Student: What surface does this nanobody cover on its target, a VRR-NUC domain protein from an uncultured Caudovirales phage?

Target sequence: MEMTESEFKDIIIAVAKRYGWLIHHDLPAQNSRGRWGTHIQGDVGFPDLVLLHPVSGKLYIVELKSDKGKLTPGQKRWMMAFENAGIYNTVLKPNDMEYALYLLTNHQI

Starting nanobody: QVQLQESGGGLVQPGGSLRLSCAASGSIFRVLEMGWYRQTPGNQRELVATINLFGIANYADSLKGRFTISRENAENTVYLQMNSLKPEDTAIYYCKYELILTPYSVGDYWGQGTQVTVSS

Tutor: It covers a mostly helical patch, with the target's I11, V15 and L101 forming a hydrophobic middle and its R18 and E98 offering charges. Every structure and outcome here is computed, and none is measured. Numbering is sequential along each chain, with no antibody scheme applied.

Student: If the binder's CDR2 changes from L to M at position 53, does binding suffer?

Tutor: No, predicted binding improves. L53 only grazes the target's E98, L101 and T105, whereas methionine settles against L101. Its flexible, unbranched chain probably reaches that hydrophobic surface more easily. This variant becomes the current lead.

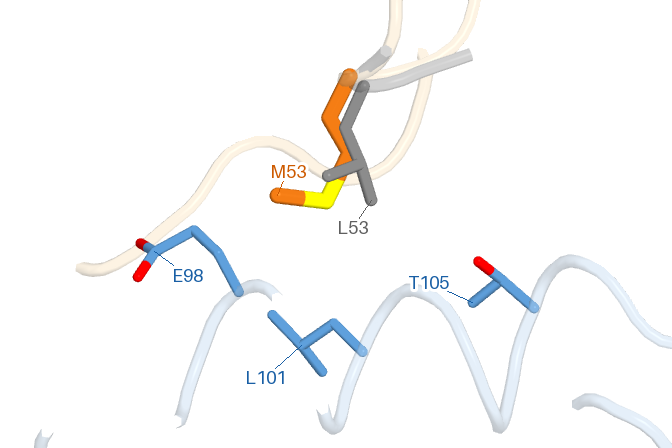
L to M at position 53 near the target's E98, L101 and T105, with the old side chain gray, the new one orange and target residues blue. Each close-up shows one of several predicted models, with close polar atoms joined by dashes; a bond that most other predictions lack is treated as absent in the text.

Student: Do V to F at position 106 and D to Y at position 108, both in CDR3, raise binding?

Tutor: They don't; predicted binding falls sharply. F106 keeps valine's contacts with the target's A14 and R18 and adds V15, but Y108 merely rests against R18 where aspartate forms a salt bridge. The binder's I100 also loses the target's V15 and L101. Lost charge pairing and crowding could both contribute.

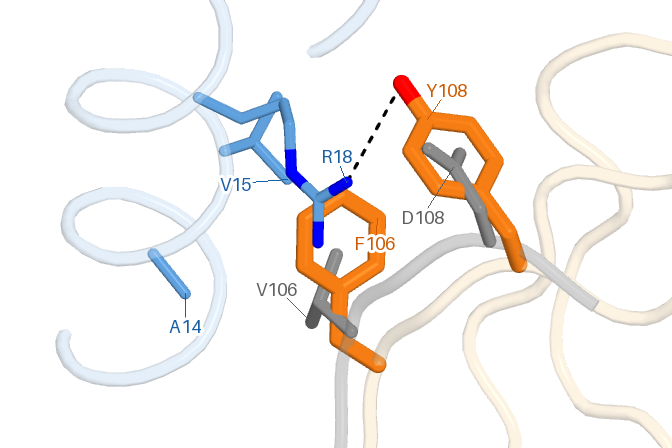
V to F at position 106 and D to Y at position 108, with the target's A14, V15 and R18.

Student: Is R to E at position 30, in CDR1, a gain or a loss?

Tutor: Seemingly a loss, as modelled. The binder's R30 forms a salt bridge with the target's E98, while glutamate only brushes the target's L101. Reversing the charge removes an attraction and probably adds repulsion.

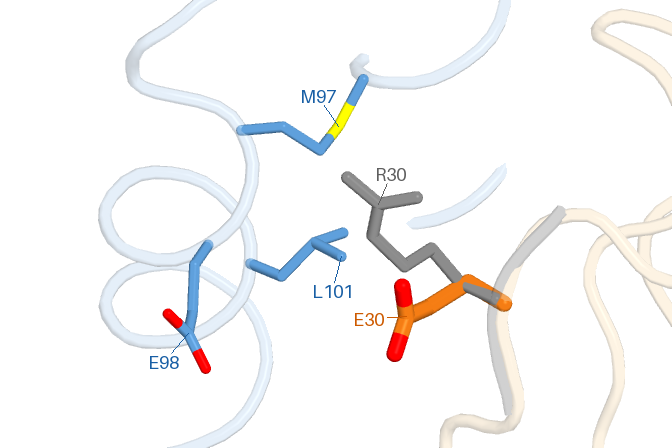
R to E at position 30, with the target's M97, E98 and L101.

Student: Do I to W at position 100 and G to Q at position 107 help or hurt?

Tutor: They hurt badly in the prediction. In the current lead, these CDR3 positions have different jobs: I100 lies against the target's V15 and L101, while G107 skims R18. The variant has no reliable placement on the target. Tryptophan may be too bulky for the hydrophobic middle, though this trial cannot separate the substitutions.

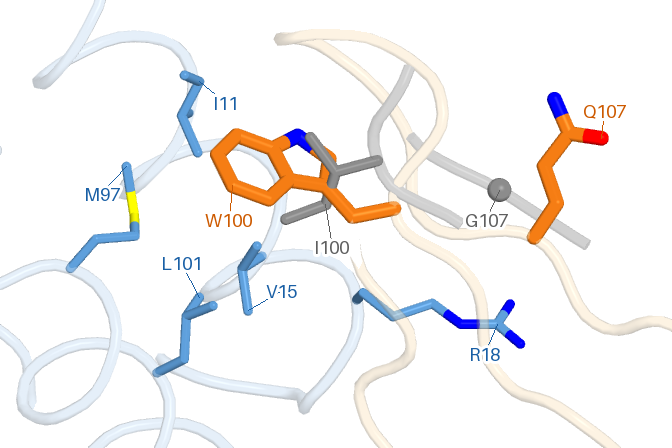
I to W at position 100 and G to Q at position 107, with the target's V15, R18 and L101.

Student: Does N to T at position 52, in CDR2, give the target a stronger partner?

Tutor: No, a weaker one is predicted. Neither side chain keeps steady contact with the target, so the contacts don't explain it. An effect on loop shape is possible.

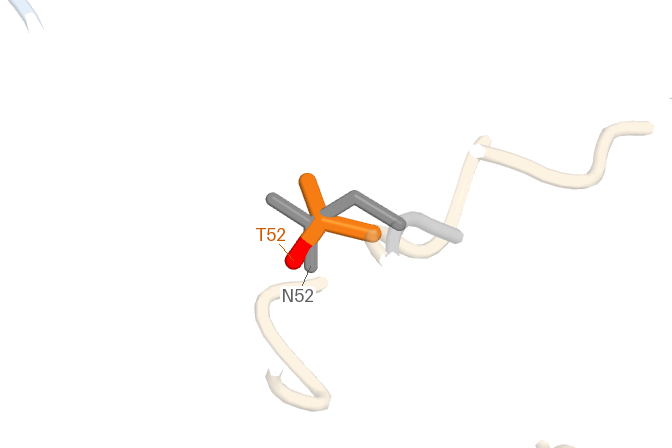
N to T at position 52, with no target residue close enough to draw.

Student: Good or bad for binding: F to W at position 29 with G to W at position 107?

Tutor: Very bad, by the prediction. The binder's F29, in CDR1, nestles among the target's M3, I11 and M97. With both tryptophans present, the binding arrangement becomes uncertain. The larger ring may not fit that cluster, but position 107 could share the blame.

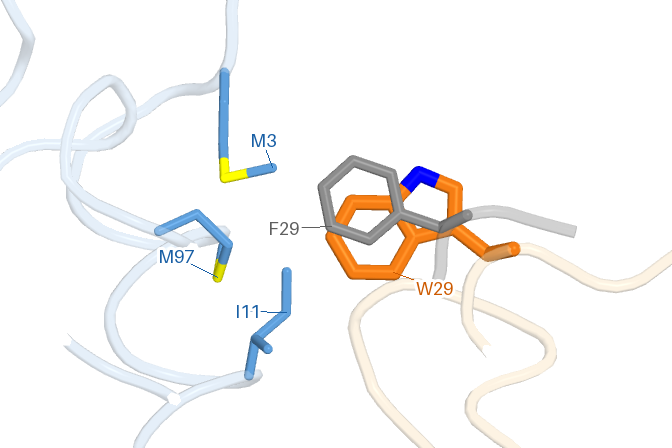
F to W at position 29, with the target's M3, I11 and M97.

Student: Would binding suffer with L to V at position 99, in CDR3?

Tutor: No, it is expected to improve. Neither residue steadily touches the target, but nearby contacts shift. The binder's Y104 takes over the target's E7 and I11 from P103. Meanwhile the binder's L32 loses the target's V15, and its K96 nears the similarly charged R18. Valine may reshape the loop favorably overall. The current lead now carries M53 and V99.

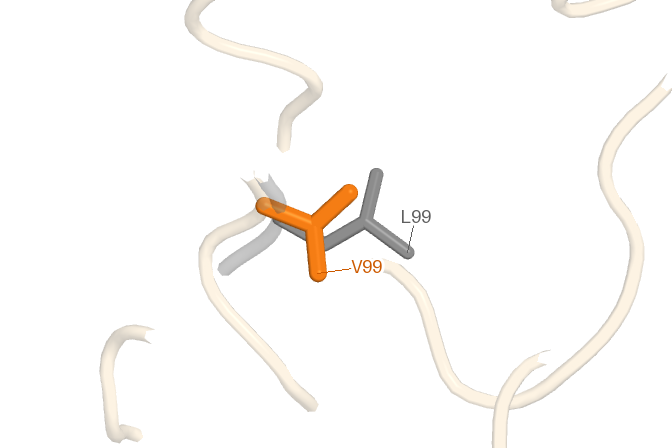
L to V at position 99, with no target residue near enough to show.

Student: Do F to L at position 29 and I to V at position 56 raise binding?

Tutor: They don't; computed binding drops steeply, and no dependable complex emerges. I56, in CDR2, has no lasting target contact to lose, so I suspect the loss of F29's ring against the target's M3, I11 and M97. The pair doesn't prove it.

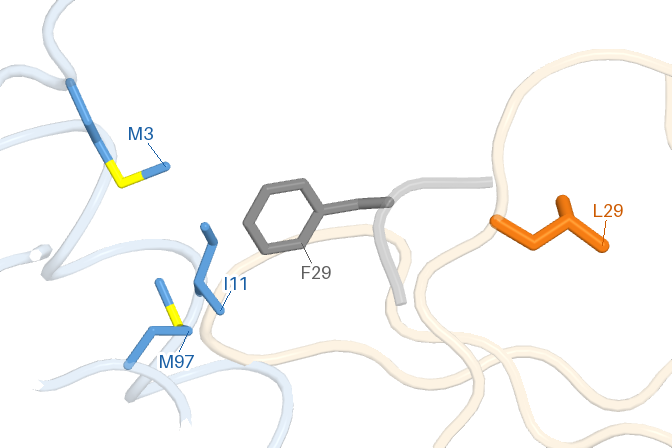
F to L at position 29, laid onto the earlier design's pose, with the target's M3, I11 and M97.

Student: Is F to H at position 54, in CDR2, a gain or a loss?

Tutor: Seemingly a large loss, with the model unable to place the binder convincingly. F54 sits against the target's L101 and Y102. Histidine keeps a ring but is smaller and more polar, which probably suits that hydrophobic surface poorly.

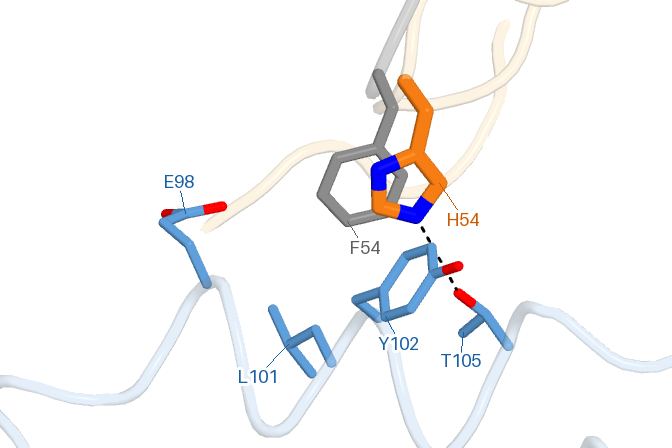
F to H at position 54, with the target's E98, L101, Y102 and T105.

Student: Do F to L at position 54 and D to Y at position 108 help or hurt?

Tutor: They hurt predicted binding severely, leaving no trustworthy pose. The binder gives up both the aromatic ring against the target's L101 and Y102 and the charge that pairs with R18. Either loss could be responsible.

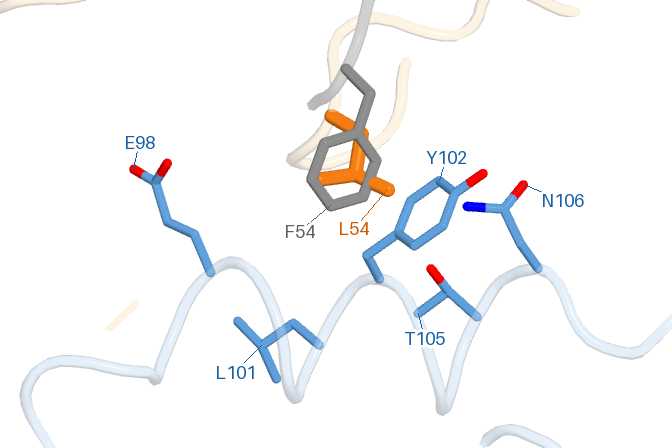
F to L at position 54, with the target's L101, Y102 and neighboring residues.

Student: Does F to H at position 54, with Y to Q at position 104, make a stronger partner?

Tutor: No, a far weaker one in the model, again without a settled pose. Glutamine removes the CDR3 ring that covers the target's E7 and I11. But H54 is already very damaging alone, so we learn little about Q104.

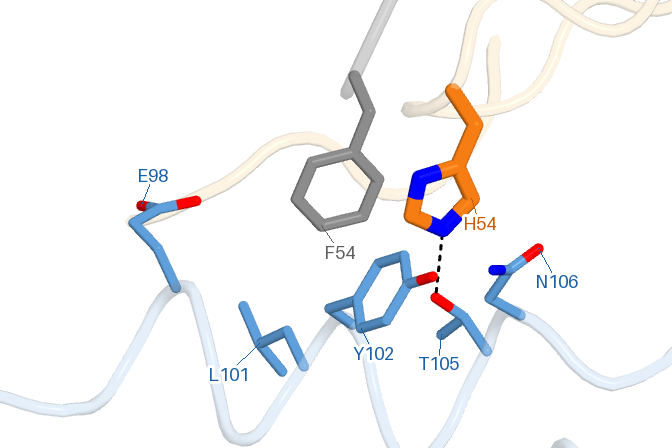
F to H at position 54, shown beside the target's L101, Y102 and T105.

Student: Good or bad: G to I at position 107?

Tutor: Neither; predicted binding is about the same. Isoleucine, like glycine, makes only glancing contact with the target's R18, though the binder's L32 regains V15. There is evidently room for a side chain, which hints that the earlier pairs involving position 107 suffer from their other substitutions. The current lead keeps glycine.

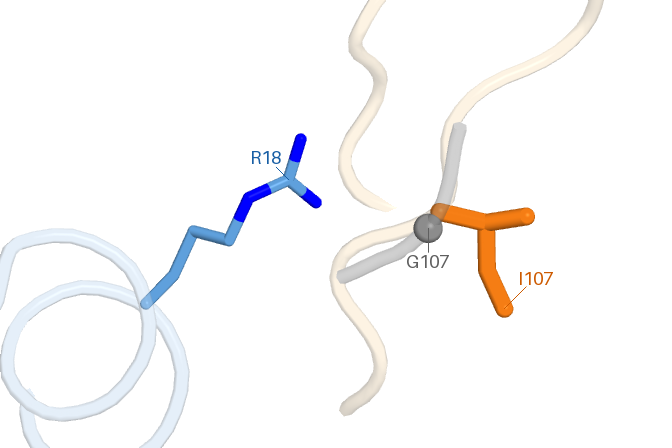
G to I at position 107, with the target's R18.

Student: Would Y to S at position 104 make binding suffer?

Tutor: Yes, it is predicted to suffer. Tyrosine spans the target's E7 and I11, while serine just grazes A14. The binder's K96 moves away from the target's R18, but that apparently cannot make up for the lost packing.

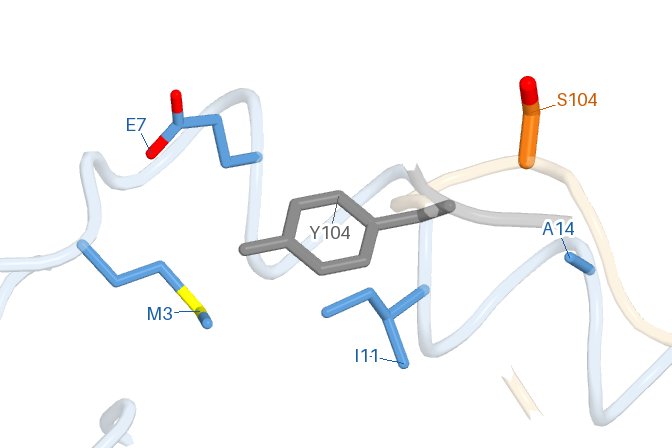
Y to S at position 104, with the target's M3, E7, I11 and A14.

Student: Do V to Y at position 106 and D to Y at position 108 raise binding?

Tutor: They don't; modelled binding falls heavily, with no credible placement. In the current lead, V106 fits against the target's A14, V15 and R18, and D108 pairs with R18. Every variant containing Y108 fares much worse, which suggests the salt bridge matters, although Y108 never appears alone.

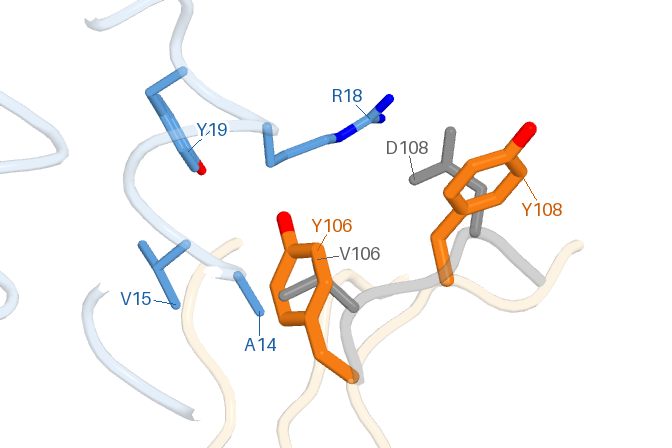
V to Y at position 106 and D to Y at position 108, with the target's A14, V15, R18 and Y19.

Student: Is V to I at position 106 a gain or a loss?

Tutor: Seemingly a wash in the prediction. Isoleucine, a similar branched side chain, meets the same target residues: A14, V15 and R18. Elsewhere the binder's Y104 gains the target's M3 while its I100 loses V15, perhaps an even trade. Valine stays.

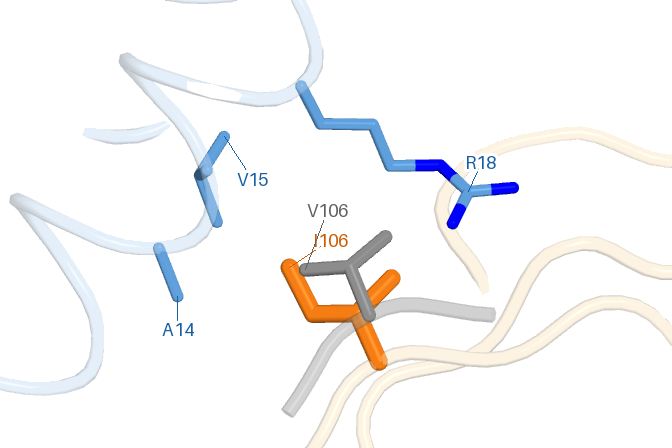
V to I at position 106, with the target's A14, V15 and R18.

Student: Does Y to W at position 104, together with V to I at position 106, help or hurt?

Tutor: It hurts computed binding. W104 keeps the target's E7 and I11, adds M3 and hydrogen-bonds to E7. However, I106 loses A14, and the binder's F29 and I100 lose the target's I11 and V15, respectively. Since I106 alone is about neutral, tryptophan is the likelier cause, perhaps by displacing its neighbors.

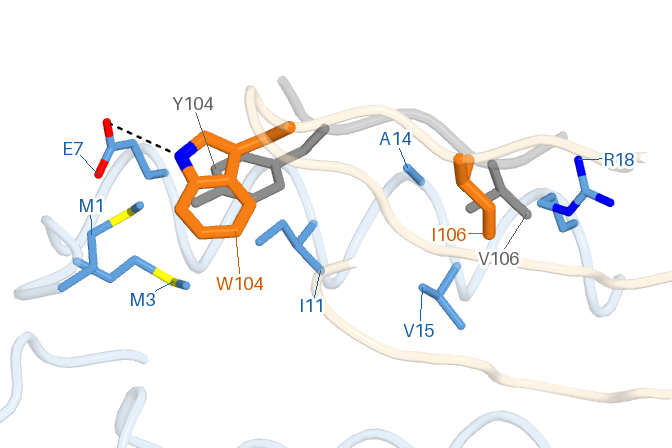
Y to W at position 104 and V to I at position 106, with the target's M3, E7, I11, V15 and R18.

Student: Does F to A at position 29 give a stronger partner?

Tutor: No, a much weaker one is expected, with no well-defined pose. Alanine's methyl group presumably cannot fill the space among the target's M3, I11 and M97. This single substitution shows how much the modelled interface depends on F29.

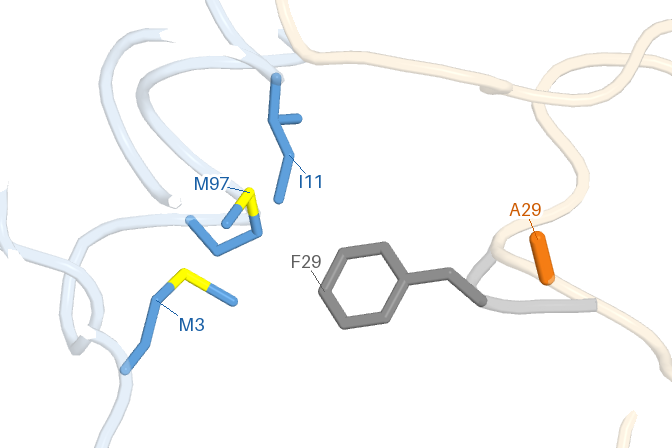
F to A at position 29, laid onto the earlier design's pose, with the target's M3, I11 and M97.

Student: Good or bad: the binder's E to N at position 98 with P to S at position 103, both in CDR3?

Tutor: Good, according to the prediction. N98 gives up glutamate's packing and salt bridge with the target's R18 but keeps the packing and hydrogen bond with Y19. Neither residue at position 103 steadily touches the target. The binder's L32 regains the target's V15, and Y104 gains M3. The loop may settle better, but neither substitution can take the credit alone. Both are carried forward.

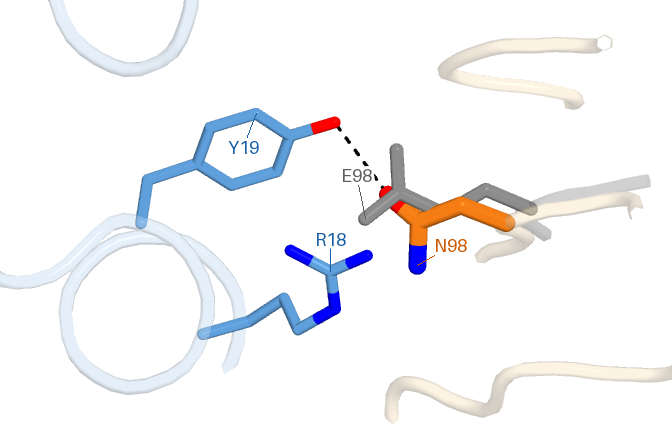
E to N at binder position 98, with the target's R18 and Y19.

Student: Which design is best overall, and what does this target want?

Tutor: That one, combining M53, V99, N98 and S103, is predicted to bind far better than the start, with a confidently modelled interface.

Final nanobody: QVQLQESGGGLVQPGGSLRLSCAASGSIFRVLEMGWYRQTPGNQRELVATINMFGIANYADSLKGRFTISRENAENTVYLQMNSLKPEDTAIYYCKYNVILTSYSVGDYWGQGTQVTVSS

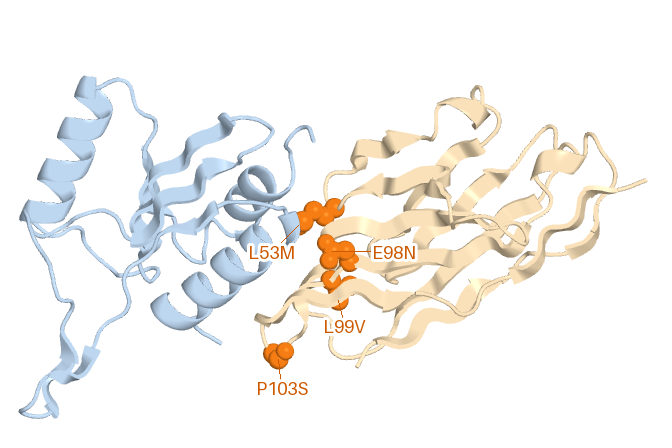
The whole final complex, with the target pale blue, the binder pale orange and side chains that differ from the start as orange spheres.

Tutor: The predictions favor phenylalanine at binder position 29, against the target's M3, I11 and M97, and at 54, against L101 and Y102. Tyrosine at 104 covers M3, E7 and I11. The binder's L32, M53, I100 and V106 supply medium-sized hydrophobic side chains around the target's V15 and L101, with isoleucine also tolerated at 106.

They also favor a positive charge at binder position 30 for the target's E98, apparently a negative one at 108 for R18, and a hydrogen-bonding side chain at binder position 98 for Y19. Positions without steady contact matter too, with N52 and V99 preferred.

Avoid shrinking F29 or Y104, making position 54 polar, or reversing the charge at 30. Be wary of larger rings at 29, 100, 104 and 106 and of tyrosine at 108, although that evidence comes only from paired substitutions.